Substitutions in a minibinder against UPF0309 protein SCO4393

The surface that this minibinder covered on UPF0309 protein SCO4393 was a largely hydrophobic patch of helices and loops, with exposed backbone groups and a few polar side chains. All structures and outcomes described here were model predictions, and experiments might show otherwise.

Target sequence: MSDHKPAGQFLDAAIDLLRRVRDEEADSIEAAGTLLADTVQNGGRLFAFGAGHSSLAAQDVVYRAGGLALMNLLTVPGVVGIDVMPATLGSALERVDGLASAVLDSSPLRAGDALVIISLSGRNALPVEMAMHARALGLRVIGVTSVAYASQTTSRHASGTFLKDHCDIVLDSKIAVGDAELTLDTVPAPFAPASTVVTAALMQAVTATAAATLADRGIEPPLLRSGNVDGGHEWNARVLEQYGERIFYRR

Starting binder sequence: SERELEMRLEKIQRMAEYFLAMNLDEKKFRVVAKYFETALLMLLPDEEIEEFLEKLKERFERLGKEGLAELVERLKKIIKEFAEERARQ

Folding the sequences together gives this model.
């Protein structure tokens, strides 16, 4: 049934984007999941980072039922999260040159570890320099971004490059420039962003692939269970103890 | 107001504990100082920043965090340099 109302139109757009990602990014998702599984198997650490609304997908894979216990959040005050006041602070801080080096050099991340960097546009100094410096430190870098921004906008980094140019693996969200799926004659601007829906789905698909890959290799994936099912708390306590040196959201 | 000041101090304190506890060389410390200037100019009039940073230093002293208090003093000097550069333009 065709739905001409804005809600149905948005949901249809989101479904179509998820189908495109499933079909067109399958190899990239497999590669990213394999990269995370390799890192876990080799004793490495996993971190995710995103600024502003991109941090929602990074946070979504950290410390949750059904998720990998070893996924950590790389936090940057004022940048990570959407509860920052004033809300415009994160955008301003994302443009401060050199901040990525200070953050990474002081982080627990080491050569051989994996960092997922989420930035819709990938055009600002912080995500670009994060990927550049992470690669220089010997980290494995997965970028989650809209490739369309690189072809249709200009970089705000002195290198003239985007996040996508500095990653081992790029996951393309397929989000068009502007991050707005709807246009109505009575509404003065395009609206209804789909980027968080698609990016969160990509992150979950990658972490699910990592878990399945570890299991196929005979390695028990370090998964968390719901504390609301019987035995879940005890299960989680065991996993968190076993992997304590590589878990940073408890200390 | 005192309530607004306390809320701002708590916010900037958390940022300071994160960044100023890092072992930063001079170049990186100046980048972090730019981070703080950017944040403070969005929270305060330019002319109130120095007094605010003095209150932040005093707050760390009361908390027994003398190392952070010394780093806030260093931050004040660099941010004052940034303000002087803006005034010359």
């Amino acid at each position: 049934m065709s739905d001409h109302k804005p809600a149905g139109q948005f949901l249809d757009a989101a479904i179509d984007l998820l189908r495109r990602v499933r079909d067109e990014e399958a190899d990239s998702i497999e590669a990213a999941g394999t990269l995370l599984a390799d890192t876990v198997q080799n004793g490495g650490r996993l971190f995710a980072f995103g600024a502003g609304h991109s941090s929602l997908a990074a946070q979504d894979v950290v410390y949750r039922a059904g998720g990998l216990a070893l996924m950590n959040l790389l936090t940057v005050p004022g940048v990570v999260g959407i509860d920052v006041m004033p809300a415009t602070l994160g955008s301003a801080l994302e443009r401060v040159d050199g901040l990525a080096s200070a953050v990474l050099d002081s982080s627990p991340l080491r050569a051989g570890d994996a960092l997922v960097i989420i930035s819709l546009s990938g055009r600002n100094a912080l995500p670009v320099e994060m990927a550049m410096h992470a690669r220089a430190l010997g980290l494995r870098v997965i970028g989650v971004t809209s490739v369309a921004y690189a072809s249709q906008t200009t970089s705000r980094h002195a290198s003239g490059t985007f996040l996508k140019d500095h990653c081992d693996i790029v996951l393309d969200s397929k989000i068009a420039v502007g991050d707005a799926e709807l246009t109505l004659d009575t509404v003065p601007a395009p609206f209804a962003p789909a980027s968080t829906v698609v990016t969160a789905a990509l992150m979950q698909a990658v972490t699910a692939t990592a878990a399945a890959t570890l299991a196929d290799r005979g390695i028990e994936p370090p998964l968390l269970r719901s504390g609301n099912v019987d035995g879940g708390h005890e299960w989680n306590a065991r996993v968190l103890e076993q992997y304590g040196e590589r878990i940073f959201y408890r200390r | 107001s005192e309530r607004e000041l306390e809320m701002r101090l708590e916010k900037i304190q958390r940022m300071a504990e994160y960044f100023l506890a890092m072992n930063l060389d001079e170049k990186k410390f100046r980048v972090v100082a730019k981070y703080f200037e950017t944040a403070l100019l969005m929270l305060l009039p330019d002319e109130e920043i120095e007094e605010f940073l003095e209150k932040l230093k005093e707050r760390f002293e009361r908390l027994g965090k003398e190392g952070l208090a010394e780093l806030v003093e260093r931050l004040k000097k660099i941010i004052k340099e940034f303000a002087e550069e803006r005034a010359r333009q």

The binder's first helix lay along the target loops bearing Thr75, Pro77 and Met85. Its second helix covered target Leu89, Ala92, Leu93 and Leu99, and binder Lys28 formed a salt bridge with target Asp105. Each round altered the best design so far, called the working design, and was judged against it.

Round 1 tried Ala39Met in the second helix, and predicted binding held steady. Alanine had only grazed target Leu89, whereas methionine packed against it. Nearby packing increased, but binder Phe19 lost target Val103. The extra contact brought no evident net benefit, and Ala39 stayed.

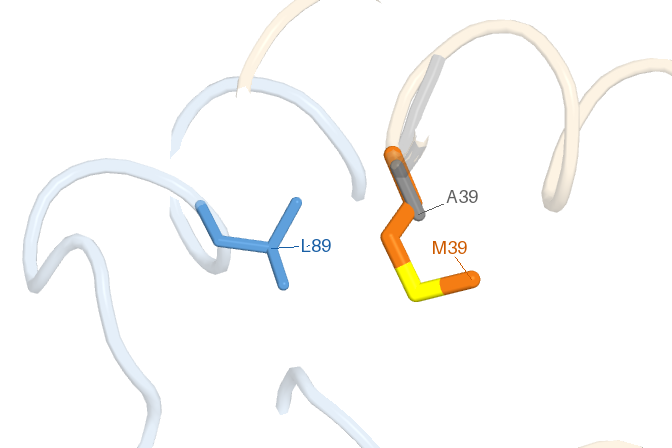
Ala39Met beside target Leu89, with the old side chain in gray, the new one in orange and the target in blue. In every panel, a dashed line is a polar contact in that particular model; a bond that most other predictions lack is treated as absent in the text.

In round 2, Met15Tyr in the first helix was predicted to stabilize binding. Methionine had rested on target Pro77 alone, while tyrosine also reached Gly78 and Leu89. Its broad ring probably bridged the target's loop and helix more fully, although contacts elsewhere also shifted. Tyr15 entered the working design.

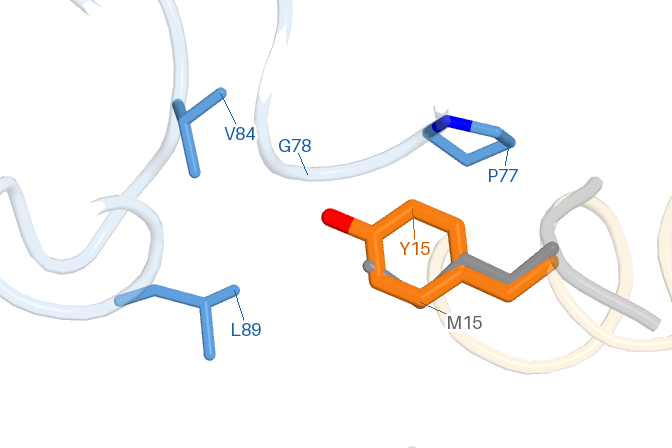
Met15Tyr with target Pro77, Gly78, Val84 and Leu89.

The Ser1Gly variant of round 3 was expected to bind about as well as the working design. Neither residue made lasting contact with the target from the binder's amino terminus, and serine was retained.

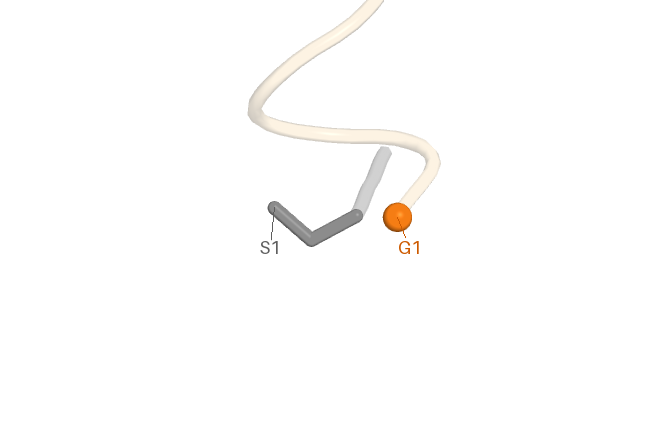
Ser1Gly, with no target residue near enough to draw.

In round 4, Ala39Trp yielded a binder modelled to grip less firmly. Tryptophan packed against target Leu89 and hydrogen bonded to the backbone of Met85. However, binder Lys11 traded its own bond to that backbone for a salt bridge with target Asp83, and binder Tyr15 and Phe19 lost target Leu89 and Pro77, respectively. A site that tolerated flexible methionine seemed unable to house a large, rigid ring without disturbing its neighbors. Alanine remained.

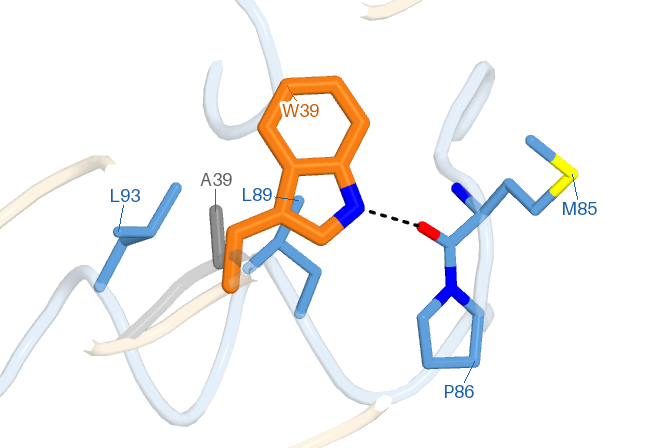
Ala39Trp with target Met85, Pro86, Leu89 and Leu93.

Round 5 tried Tyr18Leu with Val31Leu, and predicted binding dropped sharply. In the first helix, Tyr18 had hydrogen bonded to the backbone of target Thr75 and leaned on Pro77. In the second, Val31 had sat against target Gly98. The variant could not be placed reliably and was set aside. Leucine lacks tyrosine's hydroxyl and is larger than valine, so a lost bond, crowding or both may have been responsible.

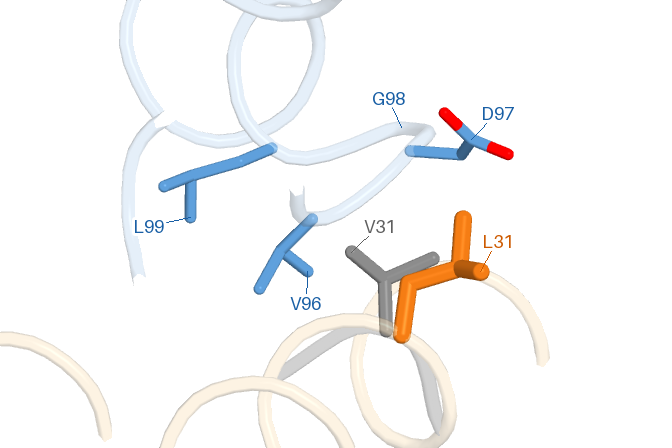
Val31Leu laid onto the earlier pose, near target Val96, Asp97, Gly98 and Leu99.

Round 6 paired Leu24Ile with Tyr35Lys, and the computed verdict was strongly destabilizing for binding. Binder Leu24, in a loop, had no stable target contact. Tyr35, in the second helix, had bonded to the backbone of target Pro77 while covering Leu93 and Leu99. No dependable bound arrangement emerged, and the pair was dropped. A charge among those leucines was a plausible cause, though not an isolated one.

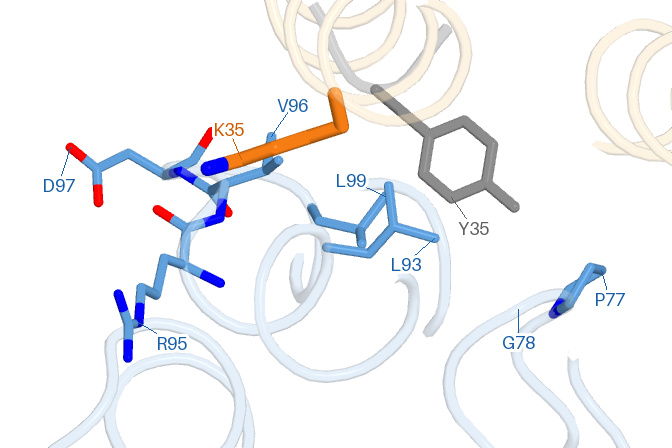
Tyr35Lys superimposed on the earlier pose, with target residues including Pro77, Leu93 and Leu99.

The round 7 variant, Leu24Tyr with Tyr35Met, was predicted to bind far worse. Its position on the target was uncertain, and it was not kept. Methionine preserved hydrophobic character but could supply neither the ring nor the hydrogen bond to target Pro77. The bulkier loop residue may also have contributed.

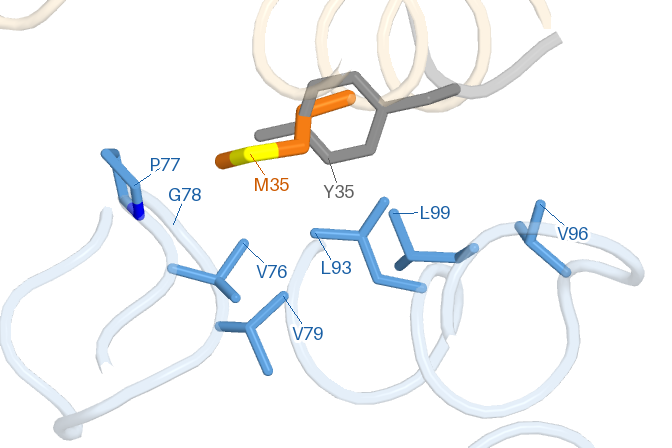
Tyr35Met among target residues including Pro77, Leu93, Val96 and Leu99.

In round 8, Ala39Gly with Met42Asp gave a much weaker modelled grip. Both lay in the second helix, where Met42 had covered target Thr88, Leu89 and Ala92, and Ala39 had brushed target Leu89 and Leu93. No convincing complex was obtained. Aspartate may have brought charge to a nonpolar surface, and glycine may have loosened the helix. Neither was carried forward.

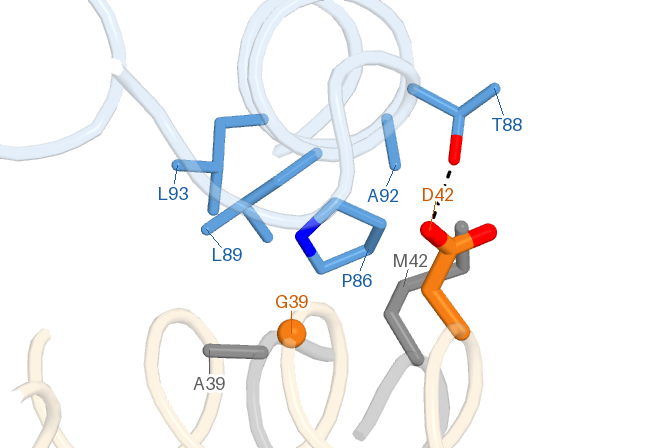
Met42Asp and Ala39Gly with target Pro86, Thr88, Leu89, Ala92 and Leu93.

Round 9 tried Tyr35Glu alone, and computed binding fell steeply. A change at this position was thus enough to leave the binder without a reliable placement. Glutamate probably suffered both from burying charge near target Leu93 and Leu99 and from being unable to donate a hydrogen bond to the Pro77 carbonyl. Tyrosine stayed.

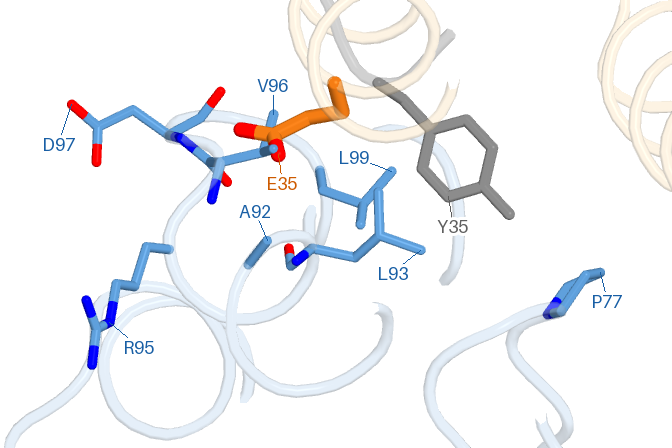
Tyr35Glu laid onto the earlier pose, with target residues including Pro77, Leu93 and Leu99.

In round 10, Lys11Leu in the first helix was predicted to be neutral for binding. Lysine's hydrogen bond to the backbone of target Met85 gave way to packing against Val84. Hydrophobic contact apparently compensated for the lost bond, and the working design was unchanged.

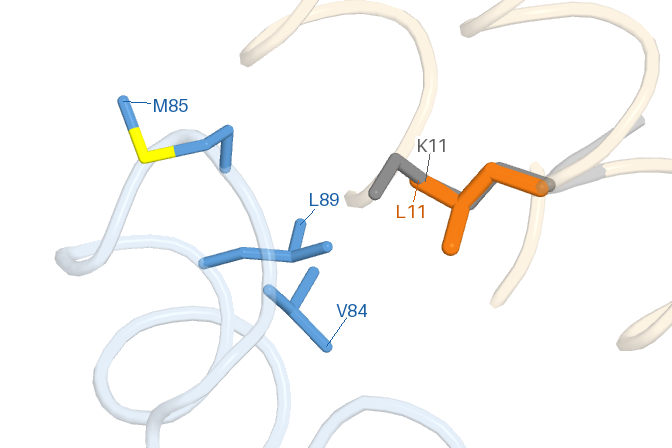
Lys11Leu with target Val84, Met85 and Leu89.

The round 11 variant, Tyr18Ala with Phe19Leu, was expected to bind much worse. Both binder rings had lain against target Pro77, with Tyr18 also bonding to target Thr75 and Phe19 reaching target Leu99. The variant had no trustworthy bound structure and was discarded. Smaller side chains probably left this patch poorly covered, but the share of each substitution was unknown.

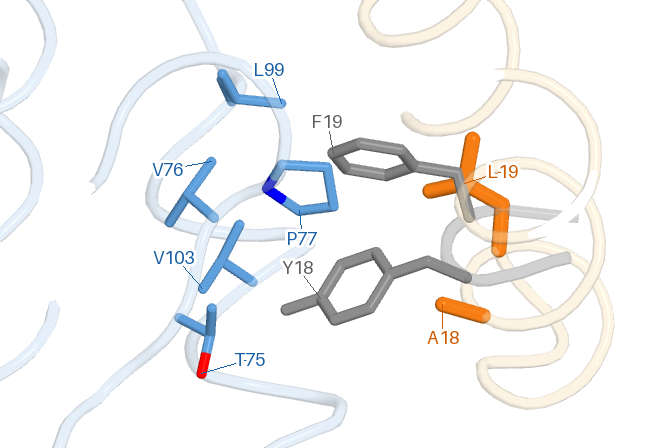
Tyr18Ala and Phe19Leu overlaid on the earlier pose, near target Thr75, Val76, Pro77, Leu99 and Val103.

In round 12, Tyr35Val yielded a binder predicted to hold the target less firmly. Valine still packed against target Leu93 and Leu99 but lost the bond to Pro77, while binder Phe19 and Thr38 lost target Leu99 and Val96, respectively. The penalty was milder than with glutamate, suggesting that a small nonpolar residue did part of tyrosine's job. Tyr35 was retained.

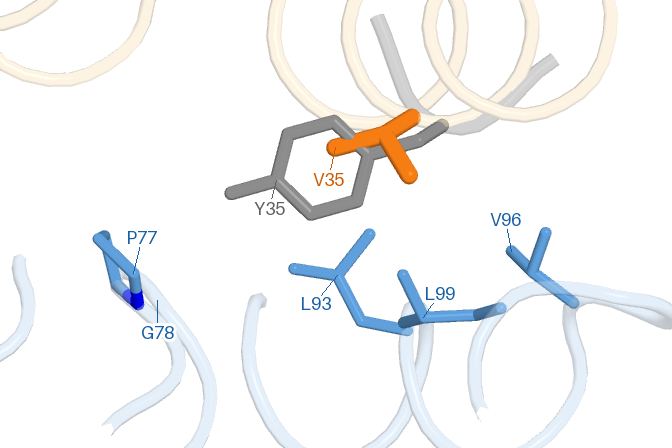
Tyr35Val with target Pro77, Gly78, Leu93, Val96 and Leu99.

Round 13 tried Met22Ala in the loop after the first helix, and modelled binding dropped. Alanine still touched target Ser106, as methionine had, and packing elsewhere showed both gains and losses. The contacts offered no clear explanation, and Met22 remained.

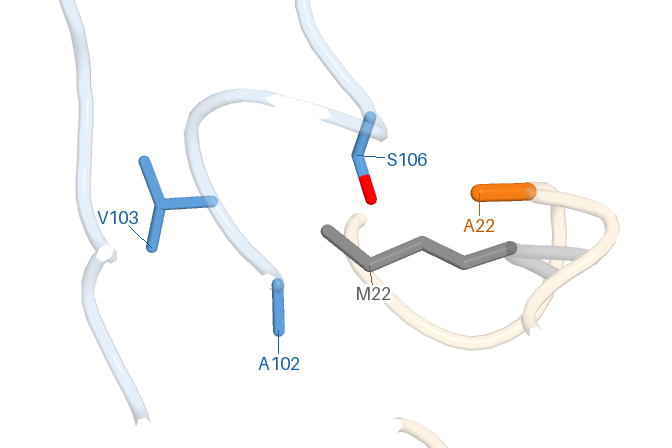
Met22Ala with target Ala102, Val103 and Ser106.

Round 14 combined Lys11Gln with Asn23Asp, and the pair was computed to stabilize binding greatly. Glutamine kept lysine's hydrogen bond to the backbone of target Met85, and binder loop position 23 had no persistent target contact before or after. The contacts therefore did not explain the gain. A neutral donor might cost less to bury, or aspartate might favor the loop's shape, but neither was tested alone. Both joined the working design.

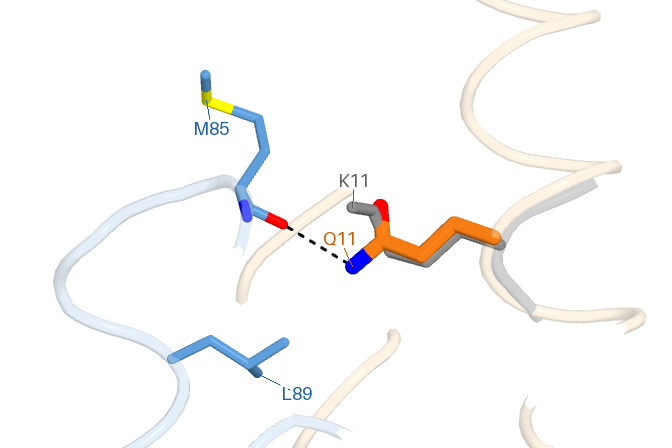
Lys11Gln with target Met85 and Leu89.

The Leu43Met variant of round 15 was predicted to bind better. Both side chains reached from the second helix to target Pro86, so no new partner accounted for the result. Unbranched methionine perhaps fitted the proline ring more closely. It was carried forward.

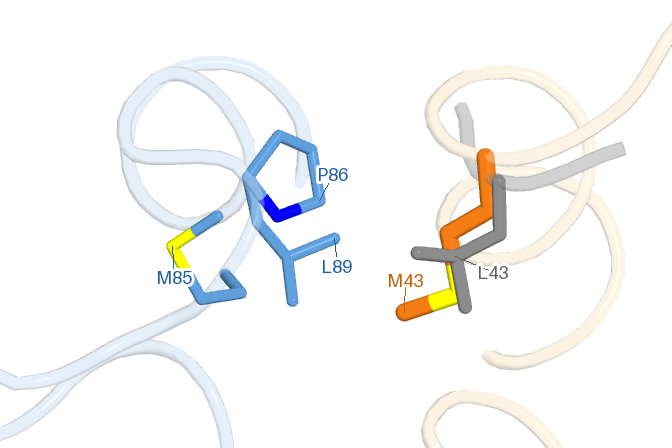
Leu43Met with target Met85, Pro86 and Leu89.

In round 16, Gln11Tyr gave a far weaker predicted grip. Tyrosine lost the backbone bond to target Met85 and scarcely touched that residue, while binder Phe19 slipped off target Pro77. Because leucine had earlier given up the bond without penalty, a poor fit of the bulky ring probably contributed. Gln11 stayed.

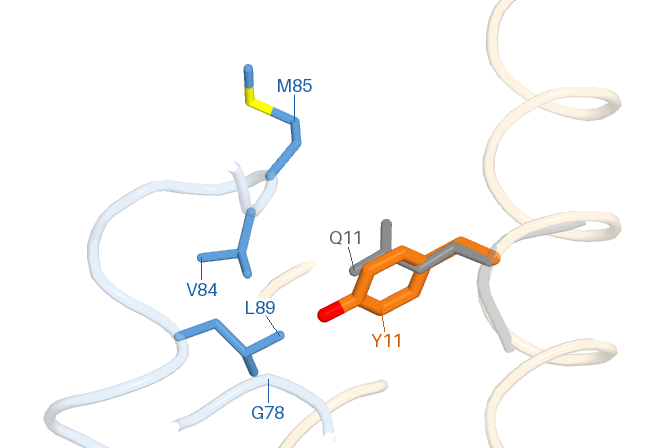
Gln11Tyr with target Gly78, Val84, Met85 and Leu89.

Round 17 tried Leu20Gly in the first helix with Glu37Asp in the second, and predicted binding rose. Neither position engaged the target steadily before or after, and binder Phe19 lost its contact with target Pro77. The gain was unexplained by contacts and could not be assigned to either substitution. Both were kept.

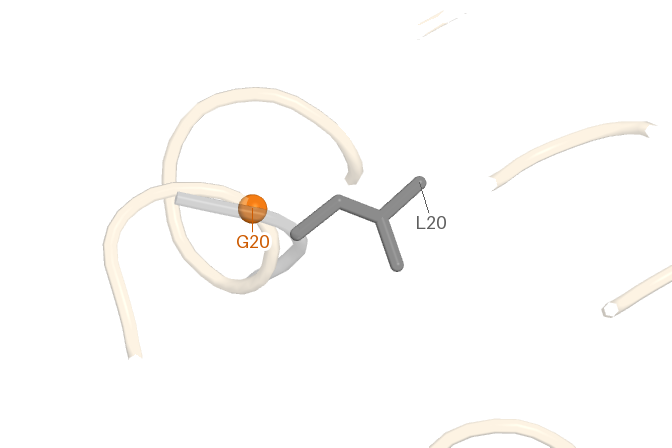
Leu20Gly, with no target residue close enough to show.

The best design overall carried Lys11Gln, Met15Tyr, Leu20Gly, Asn23Asp, Glu37Asp and Leu43Met. It was predicted to bind far better than the start, with a confidently modelled interface.

Final binder sequence: SERELEMRLEQIQRYAEYFGAMDLDEKKFRVVAKYFDTALLMMLPDEEIEEFLEKLKERFERLGKEGLAELVERLKKIIKEFAEERARQ

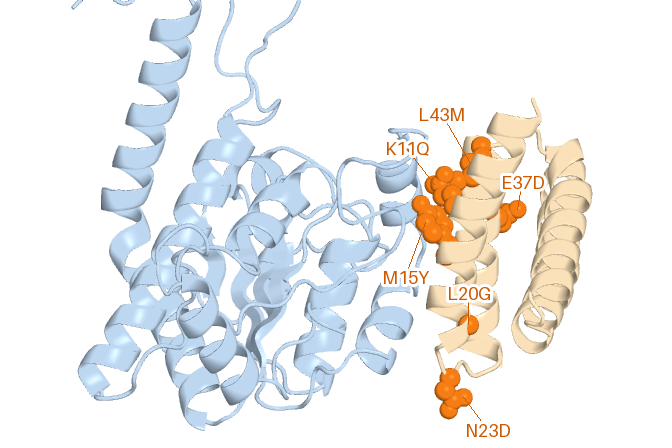
The final complex, with the target in pale blue, the binder in pale orange and side chains that differ from the start as orange spheres.

For this target, the predictions favored hydrophobic coverage anchored by neutral hydrogen bond donors to the loop backbone. Binder Tyr35 was the clearest case, bonding to target Pro77 while covering Leu93 and Leu99. Binder Tyr18 and Gln11 bonded to target Thr75 and Met85, respectively, although Tyr18 was only tested in paired substitutions. Tyrosine was preferred at binder position 15 and methionine at 22 and 43. Binder Phe19, Val31, Thr38 and Met42 added packing, and Lys28 kept its salt bridge to target Asp105. The predictions disfavored charged or small residues at binder position 35, a bulky ring at 11 or 39, and alanine at 22. Less certainly, they argued against shrinking the rings at 18 and 19 or placing a charge at 42.